Scientist: The target is a bacterial DUF1801 domain-containing protein: MQEFKADNIDQYIALFSPEVQKRLSEIREMVHEQVPGVEETIKYNMPTFFLQGNLLHFAAYKNHIAMYPAPGGDSALAKEIEPYIKGKSTLQFPLKNDLPYDLIRKIIIALVRDHKSRHQIKNQVS

The starting nanobody, numbered sequentially along its chain, is: QVQLVESGGGLVQAGGSLRLSCVVSGSYSDDDVMGWYRQAPGKQRELVAAIIGEDDTVYVDSVKGRFTISKDNAKKTVYLQMNSLKPEDTADYFCNLDFWDYPGDDVWGQGTQVTVSS

Here is the predicted structure of the unmutated complex.
């Protein structure tokens, strides 16, 4: 009887193929670039970034990478993310395609902006 | 204020099925995460399943293919359909609501006991 459980993002990433590890690591690096001092944790068996509240989750599945939540924002970003929206607020990026890293960076920036305005966070992001 | 009330636990033979329900009273957001955890005697509480966003689900490996989490937003209810139950599924099952944009603690139900006899 074997159960896989990751206690941190390093262990989570190690569960996947080298190609998926690279993609997960690149997303992880982008979050740290945008949010100095963000905390890493595991919630719901997936990578979670936390800064006085949940900032975002991301995970790899058989055929896609998911990010949660989709950002609010201006109409230009909404148009760009529309092909990746699943349901109301989930983003899915098929693994059969190259990941849209420039768009993912824009998504992270928008999530950080929304988060800061709701939480009035003063530390680590000045 | 938000309260969670679980129901549907009980005694069942191995191979049987149970459906757990968790009714949420109060306000919550579509961005909030709802899930089921369990705690067996002498063990730490562990995630069983969670719904993230509209339809993304996460399961612990030991229940994949046997358990299904779902929700009914109109009834403010989260379900856990448990099929092909095994004695090692015996535990207290807890509903959880994790508020997305709030640094405070999660909300937990009081739990419902599931006992699977061999």
């Amino acid at each position: 009887m074997q159960e896989f459980k990751a206690d941190n993002i390093d262990q989570y990433i190690a569960l996947f193929s080298p190609e998926v590890q690279k993609r997960l690591s690149e997303i992880r690096e982008m979050v740290h670039e945008q949010v100095p001092g963000v905390e890493e944790t595991i919630k719901y068996n997936m990578p979670t970034f936390f800064l006085q509240g949940n900032l975002l989750h991301f995970a790899a599945y058989k055929n896609h990478i998911a990010m949660y939540p989709a950002p609010g924002g201006d109409s230009a970003l909404a148009k760009e993310i529309e092909p990746y929206i699943k349901g109301k607020s989930t983003l899915q990026f098929p693994l059969k395609n190259d990941l849209p890293y420039d768009l993912i960076r824009k998504i992270i920036i928008a999530l950080v902006r929304d988060h800061k305005s709701r939480h009035q966070i003063k530390n680590q992001v000045s | 204020q938000v309260q969670l009330v679980e129901s549907g636990g009980g005694l069942v033979q191995a191979g049987g099925s149970l459906r757990l329900s968790c009714v949420v009273s109060g306000s919550y957001s579509d961005d909030d995460v709802m899930g089921w955890y369990r705690q067996a005697p002498g063990k730490q509480r562990e995630l069983v399943a969670a719904i993230i966003g509209e339809d993304d689900t996460v399961y612990v490996d030991s229940v994949k293919g046997r358990f299904t989490i779902s929700k009914d937003n109109a009834k403010k209810t989260v379900y856990l359909q448990m099929n092909s139950l095994k004695p090692e599924d015996t535990a207290d099952y807890f509903c959880n609501l994790d508020f997305w944009d709030y640094p405070g603690d999660d909300v937990w139900g009081q739990g419902t006991q599931v006992t699977v006899s061999s």

All structures and binding effects here are computed predictions, not measurements.

What does W100L/Y102V do to the binder?

Colleague: W100 lies against target residues N54 through H57, Y68 and P69, while Y102 only grazes target G53. The modelled interface is about as good as before, so the starting sequence remains the working design. The variant cannot be placed reliably, leaving this tolerance unexplained.

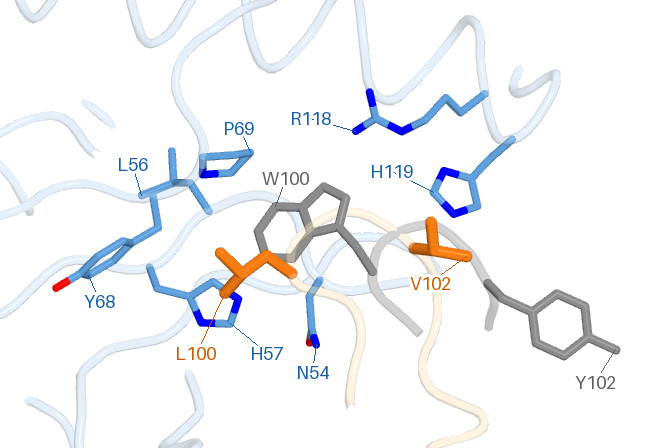
W100L/Y102V near target N54, H57 and Y68, with old side chains gray, new ones orange and target residues blue. Dashes in these pictures mark polar contacts in a single prediction; the text follows the consensus of the predictions, so the two can differ.

Scientist: And D31S, in CDR1?

Colleague: D31 brushes target P69 and S89. Predicted binding hardly changes, and the substitution is not kept. Serine finds no lasting contact, suggesting the position contributes little in this pose.

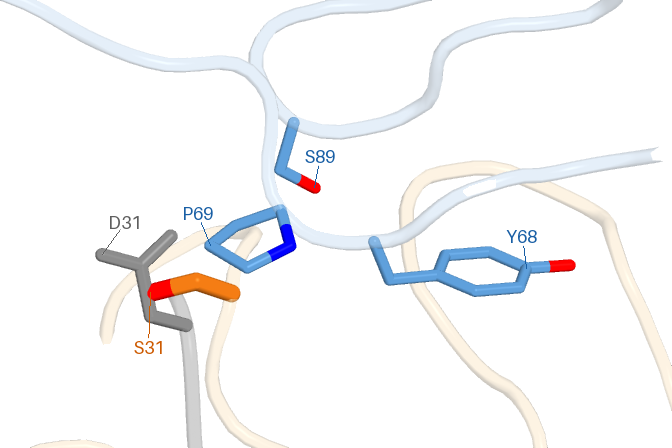
D31S beside target Y68, P69 and S89.

Scientist: What about V58Y/W100T/D101Q?

Colleague: V58 lightly touches target Y44, N45, M46 and Y61, W100 covers its broad patch, and D101 forms a salt bridge with target R118. This design is expected to be a weaker binder. Its pose is uncertain, and no single substitution can be blamed.

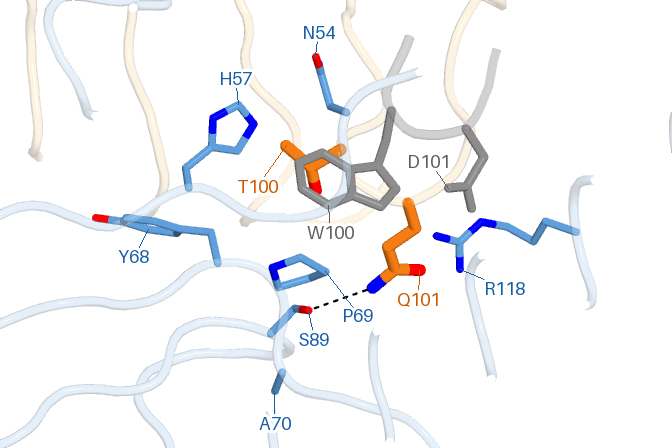
W100T/D101Q with target N54, Y68 and R118.

Scientist: How does D55E/T57L fare in CDR2?

Colleague: D55 just reaches target K86, and T57 has no consistent partner. The modelled interface deteriorates. No dependable pose emerges, and those sparse contacts don't explain the loss.

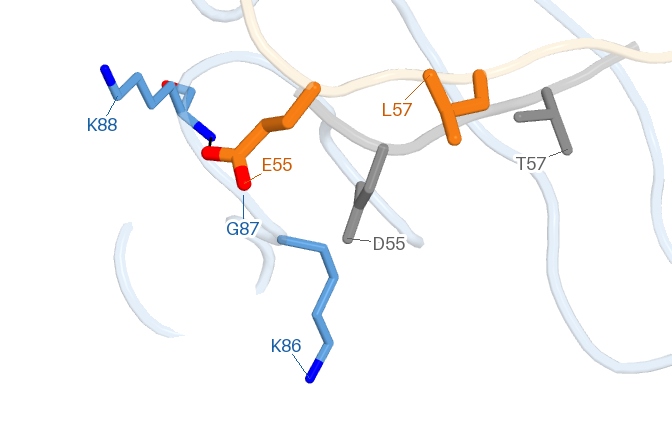
D55E/T57L near target K86, G87 and K88.

Scientist: And I52E/D98H?

Colleague: I52 rests on target M46 and Y68, while D98 pairs with target K43 and hydrogen-bonds to Y44. A weaker binder is expected, with no trustworthy pose. Putting charge on a hydrophobic patch could be costly, as could removing the lysine's acidic partner.

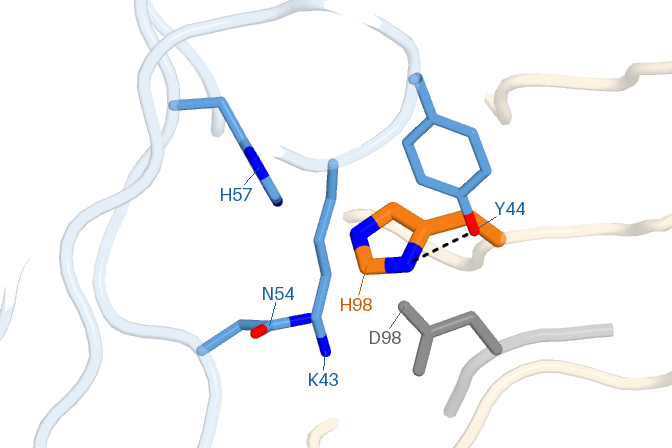
D98H among target K43, Y44, N54 and H57.

Scientist: What happens with V58N/D98E?

Colleague: V58 only skims the surface around target Y44, whereas D98 engages both that tyrosine and K43. The modelled interface improves, making this the working design. In a shifted pose, N58 hydrogen-bonds to the target's Y44 backbone. E98 keeps the aspartate's interactions and adds a hydrogen bond to target N54. The new amide, the longer acid or both may be responsible.

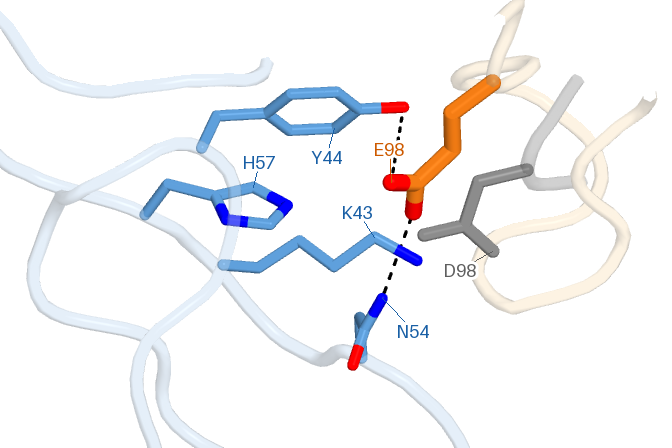
D98E with target K43, Y44 and N54.

Scientist: From there, what does D55L/D101T do?

Colleague: D55 now forms a salt bridge with target K86, and D101 scarcely meets target R118. The design is expected to bind about equally well and is not adopted. L55 still leans on K86, T101 stays marginal, and binder E98 loses its bridge to target K43. Nonpolar contact with the stem of K86 may offset the lost charge pairing.

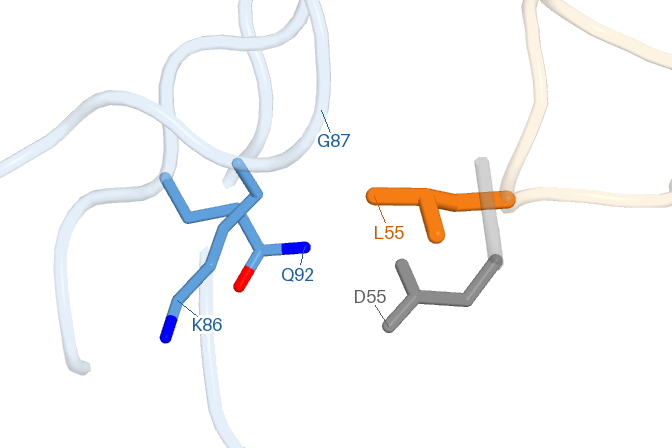
D55L beside target K86, G87 and Q92.

Scientist: How about V33Y/I52L/N58Y?

Colleague: V33 sits against target Y44, N58 bonds to that residue's backbone, and I52 meets target M46 and Y68. Here the modelled interface deteriorates. The placement is unreliable, but two added tyrosines might crowd the area, and the asparagine's amide is gone.

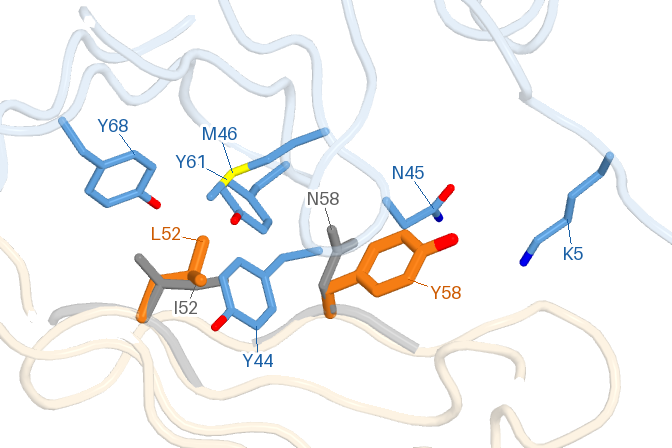
I52L/N58Y laid onto the earlier design's pose, near target Y44, M46, Y61 and Y68.

Scientist: And V33I alone?

Colleague: Valine's partner is target Y44. With isoleucine, the nanobody is expected to be a stronger binder and becomes the working design. I33 touches both Y44 and target Y68, and its backbone hydrogen-bonds to Y68. One extra carbon probably fills space between the rings, although binder W100 gives up its packing on target H57 and Y68.

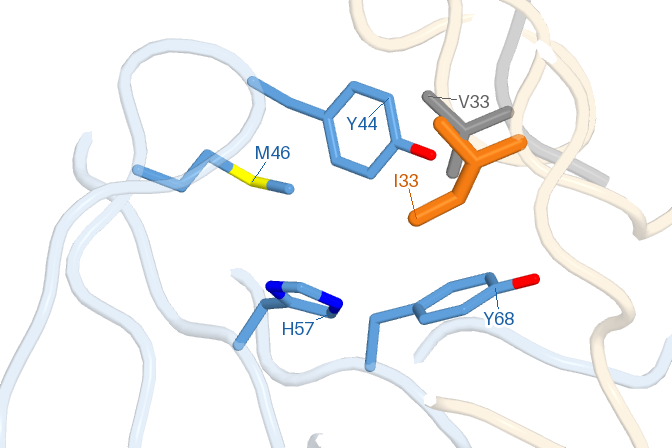
V33I among target Y44, M46, H57 and Y68.

Scientist: What comes of I52M/Y102D/G104D?

Colleague: I52 covers target M46 and Y68, Y102 lies against target R118, and G104 grazes target G53 and N54. The modelled interface improves greatly, and all three are carried forward. M52 keeps the same partners. D102 forms salt bridges with target R118 and K122, while D104 pairs with K122 and bonds to the N54 backbone. Matching acids to this positively charged helix is a likely reason, though no substitution is tested alone.

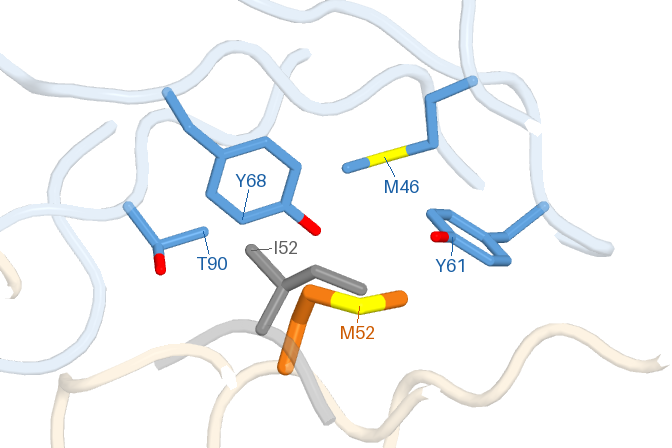
I52M with target M46, Y61 and Y68.

Scientist: What about S29N/Y59W/E98G?

Colleague: S29 and Y59 brush target K88 and N45, respectively. E98 bridges to target K43, rests on Y44 and hydrogen-bonds to H57. This is expected to be a much weaker binder. N29 and W59 remain peripheral, while G98 retains only a faint touch on Y44. Losing the glutamate is the most plausible cause.

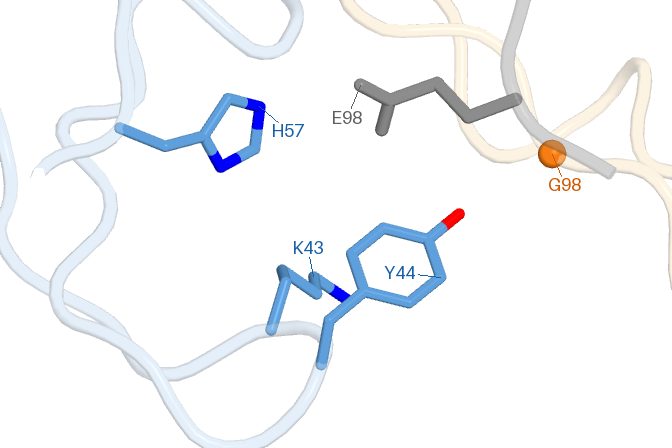
E98G beside target K43, Y44 and H57.

Scientist: And D55E/W100Y/D106L?

Colleague: D55 and D106 form salt bridges with target K86 and K43, respectively, and W100 now lies on target K88 and S89. The modelled interface deteriorates. Both bridges vanish, E55 bonds to target Q92 instead, and Y100 keeps only the packing on S89. Any of these losses could contribute.

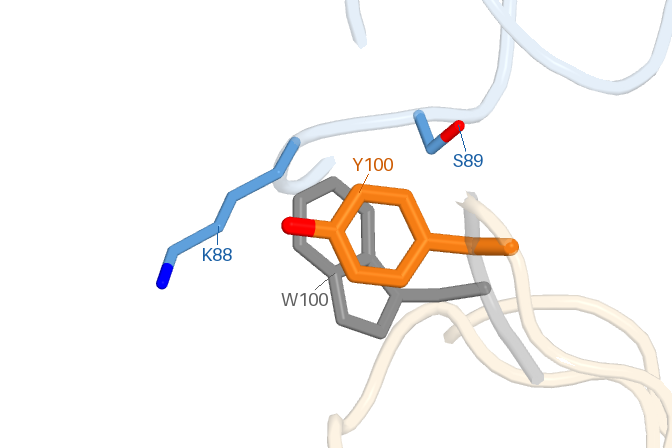
W100Y near target K88 and S89.

Scientist: How does D31S/F99Y turn out?

Colleague: D31 now meets target G87 and K88, bonding to the latter's backbone, while F99 has no regular target partner. The pair is expected to give a weaker binder. S31 only skims K88 and S89, and Y99 stays unengaged. The lost bond may matter, or the tyrosine may affect CDR3 indirectly.

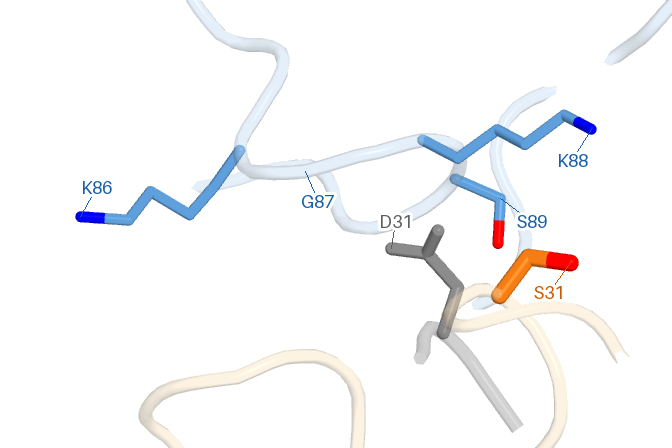
D31S alongside target G87, K88 and S89.

Scientist: What about D31S/E54D/D55W?

Colleague: D31 holds the target's K88 backbone, E54 has no stable contact, and D55 pairs with target K86. The modelled interface improves, and this becomes the working design. W55 spreads over target K86, G87 and T90, S31 retains the backbone bond this time, and D54 remains free. The broad indole may more than repay the lost salt bridge, but its effect isn't isolated.

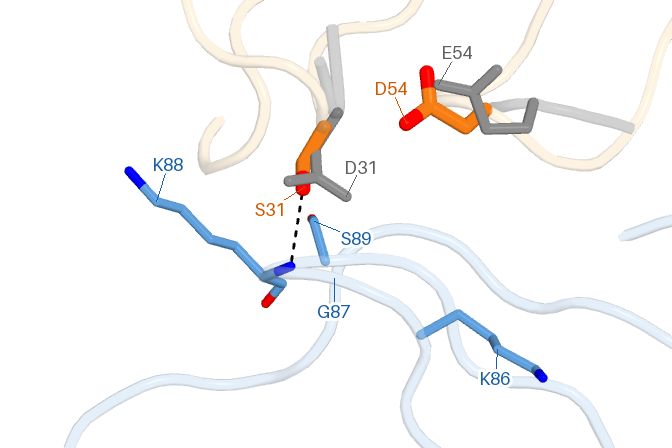
D31S/E54D near target K86, G87, K88 and S89.

Scientist: What does N96D/L97F do in CDR3?

Colleague: N96 touches and hydrogen-bonds to target Y44, which L97 merely grazes. A far weaker binder is expected. Yet D96 keeps those contacts and adds a bridge to target K43, while F97 stays marginal. Elsewhere, binder S31 releases target K88, and binder W55 leaves target T90. The local contacts don't explain the drop; perhaps another acid near binder E98 and D106, or the bulkier ring, strains the loop.

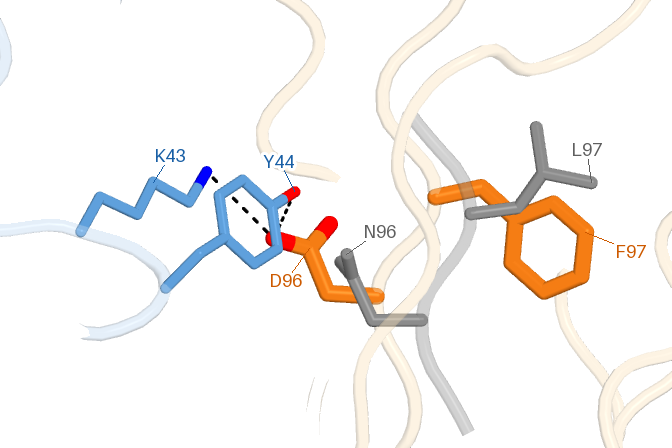
N96D/L97F with target K43 and Y44.

Scientist: And Y59R?

Colleague: Y59 makes only glancing contact with target Q2 and N45. The modelled interface deteriorates sharply. R59 still brushes N45, but the pose shifts, separating binder S31 from target K88 and costing binder I33 its packing on target Y68. The tyrosine may support the binder's own geometry, or the added positive charge may be unwelcome.

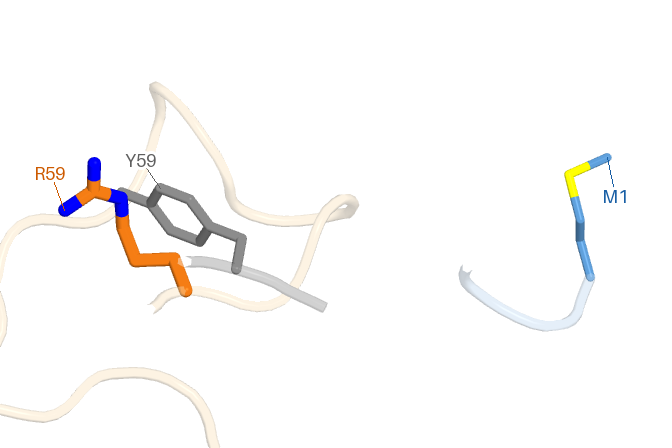
Y59R shown with target M1.

Scientist: Which design is best overall?

Colleague: The one carrying D31S/V33I/I52M/E54D/D55W/V58N/D98E/Y102D/G104D. Its interface is confidently modelled, and it is expected to be a much stronger binder than the start: QVQLVESGGGLVQAGGSLRLSCVVSGSYSDSDIMGWYRQAPGKQRELVAAIMGDWDTNYVDSVKGRFTISKDNAKKTVYLQMNSLKPEDTADYFCNLEFWDDPDDDVWGQGTQVTVSS

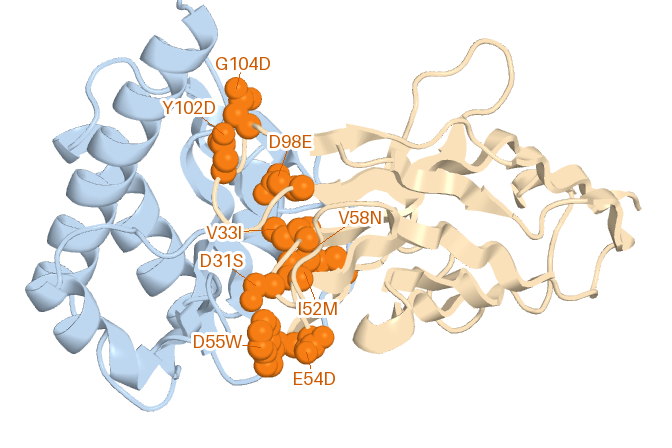
The final complex, with the target pale blue, the binder pale orange and side chains that differ from the start as orange spheres.

Scientist: So what does this target want from a binder?

Colleague: The predictions favor nonpolar side chains such as binder I33 and M52 over target Y44, M46 and Y68, with framework Y37, L47 and A50 also enclosing Y44. Neutral amides at binder 58 and 96 supply hydrogen bonds to that tyrosine.

Around this core, they favor acids at binder 98 and 106 for target K43, and at 102 and 104 for the helix bearing R118 and K122. The target loop from K86 to T90 accommodates broad rings, binder W55 and W100.

They disfavor stripping the acid from binder 98 or putting arginine at 59. Charge at 52, tyrosines at 33 and 58, glutamate at 55 and N96D/L97F also warrant caution, although, like most of these preferences, that rests on substitutions made in combination.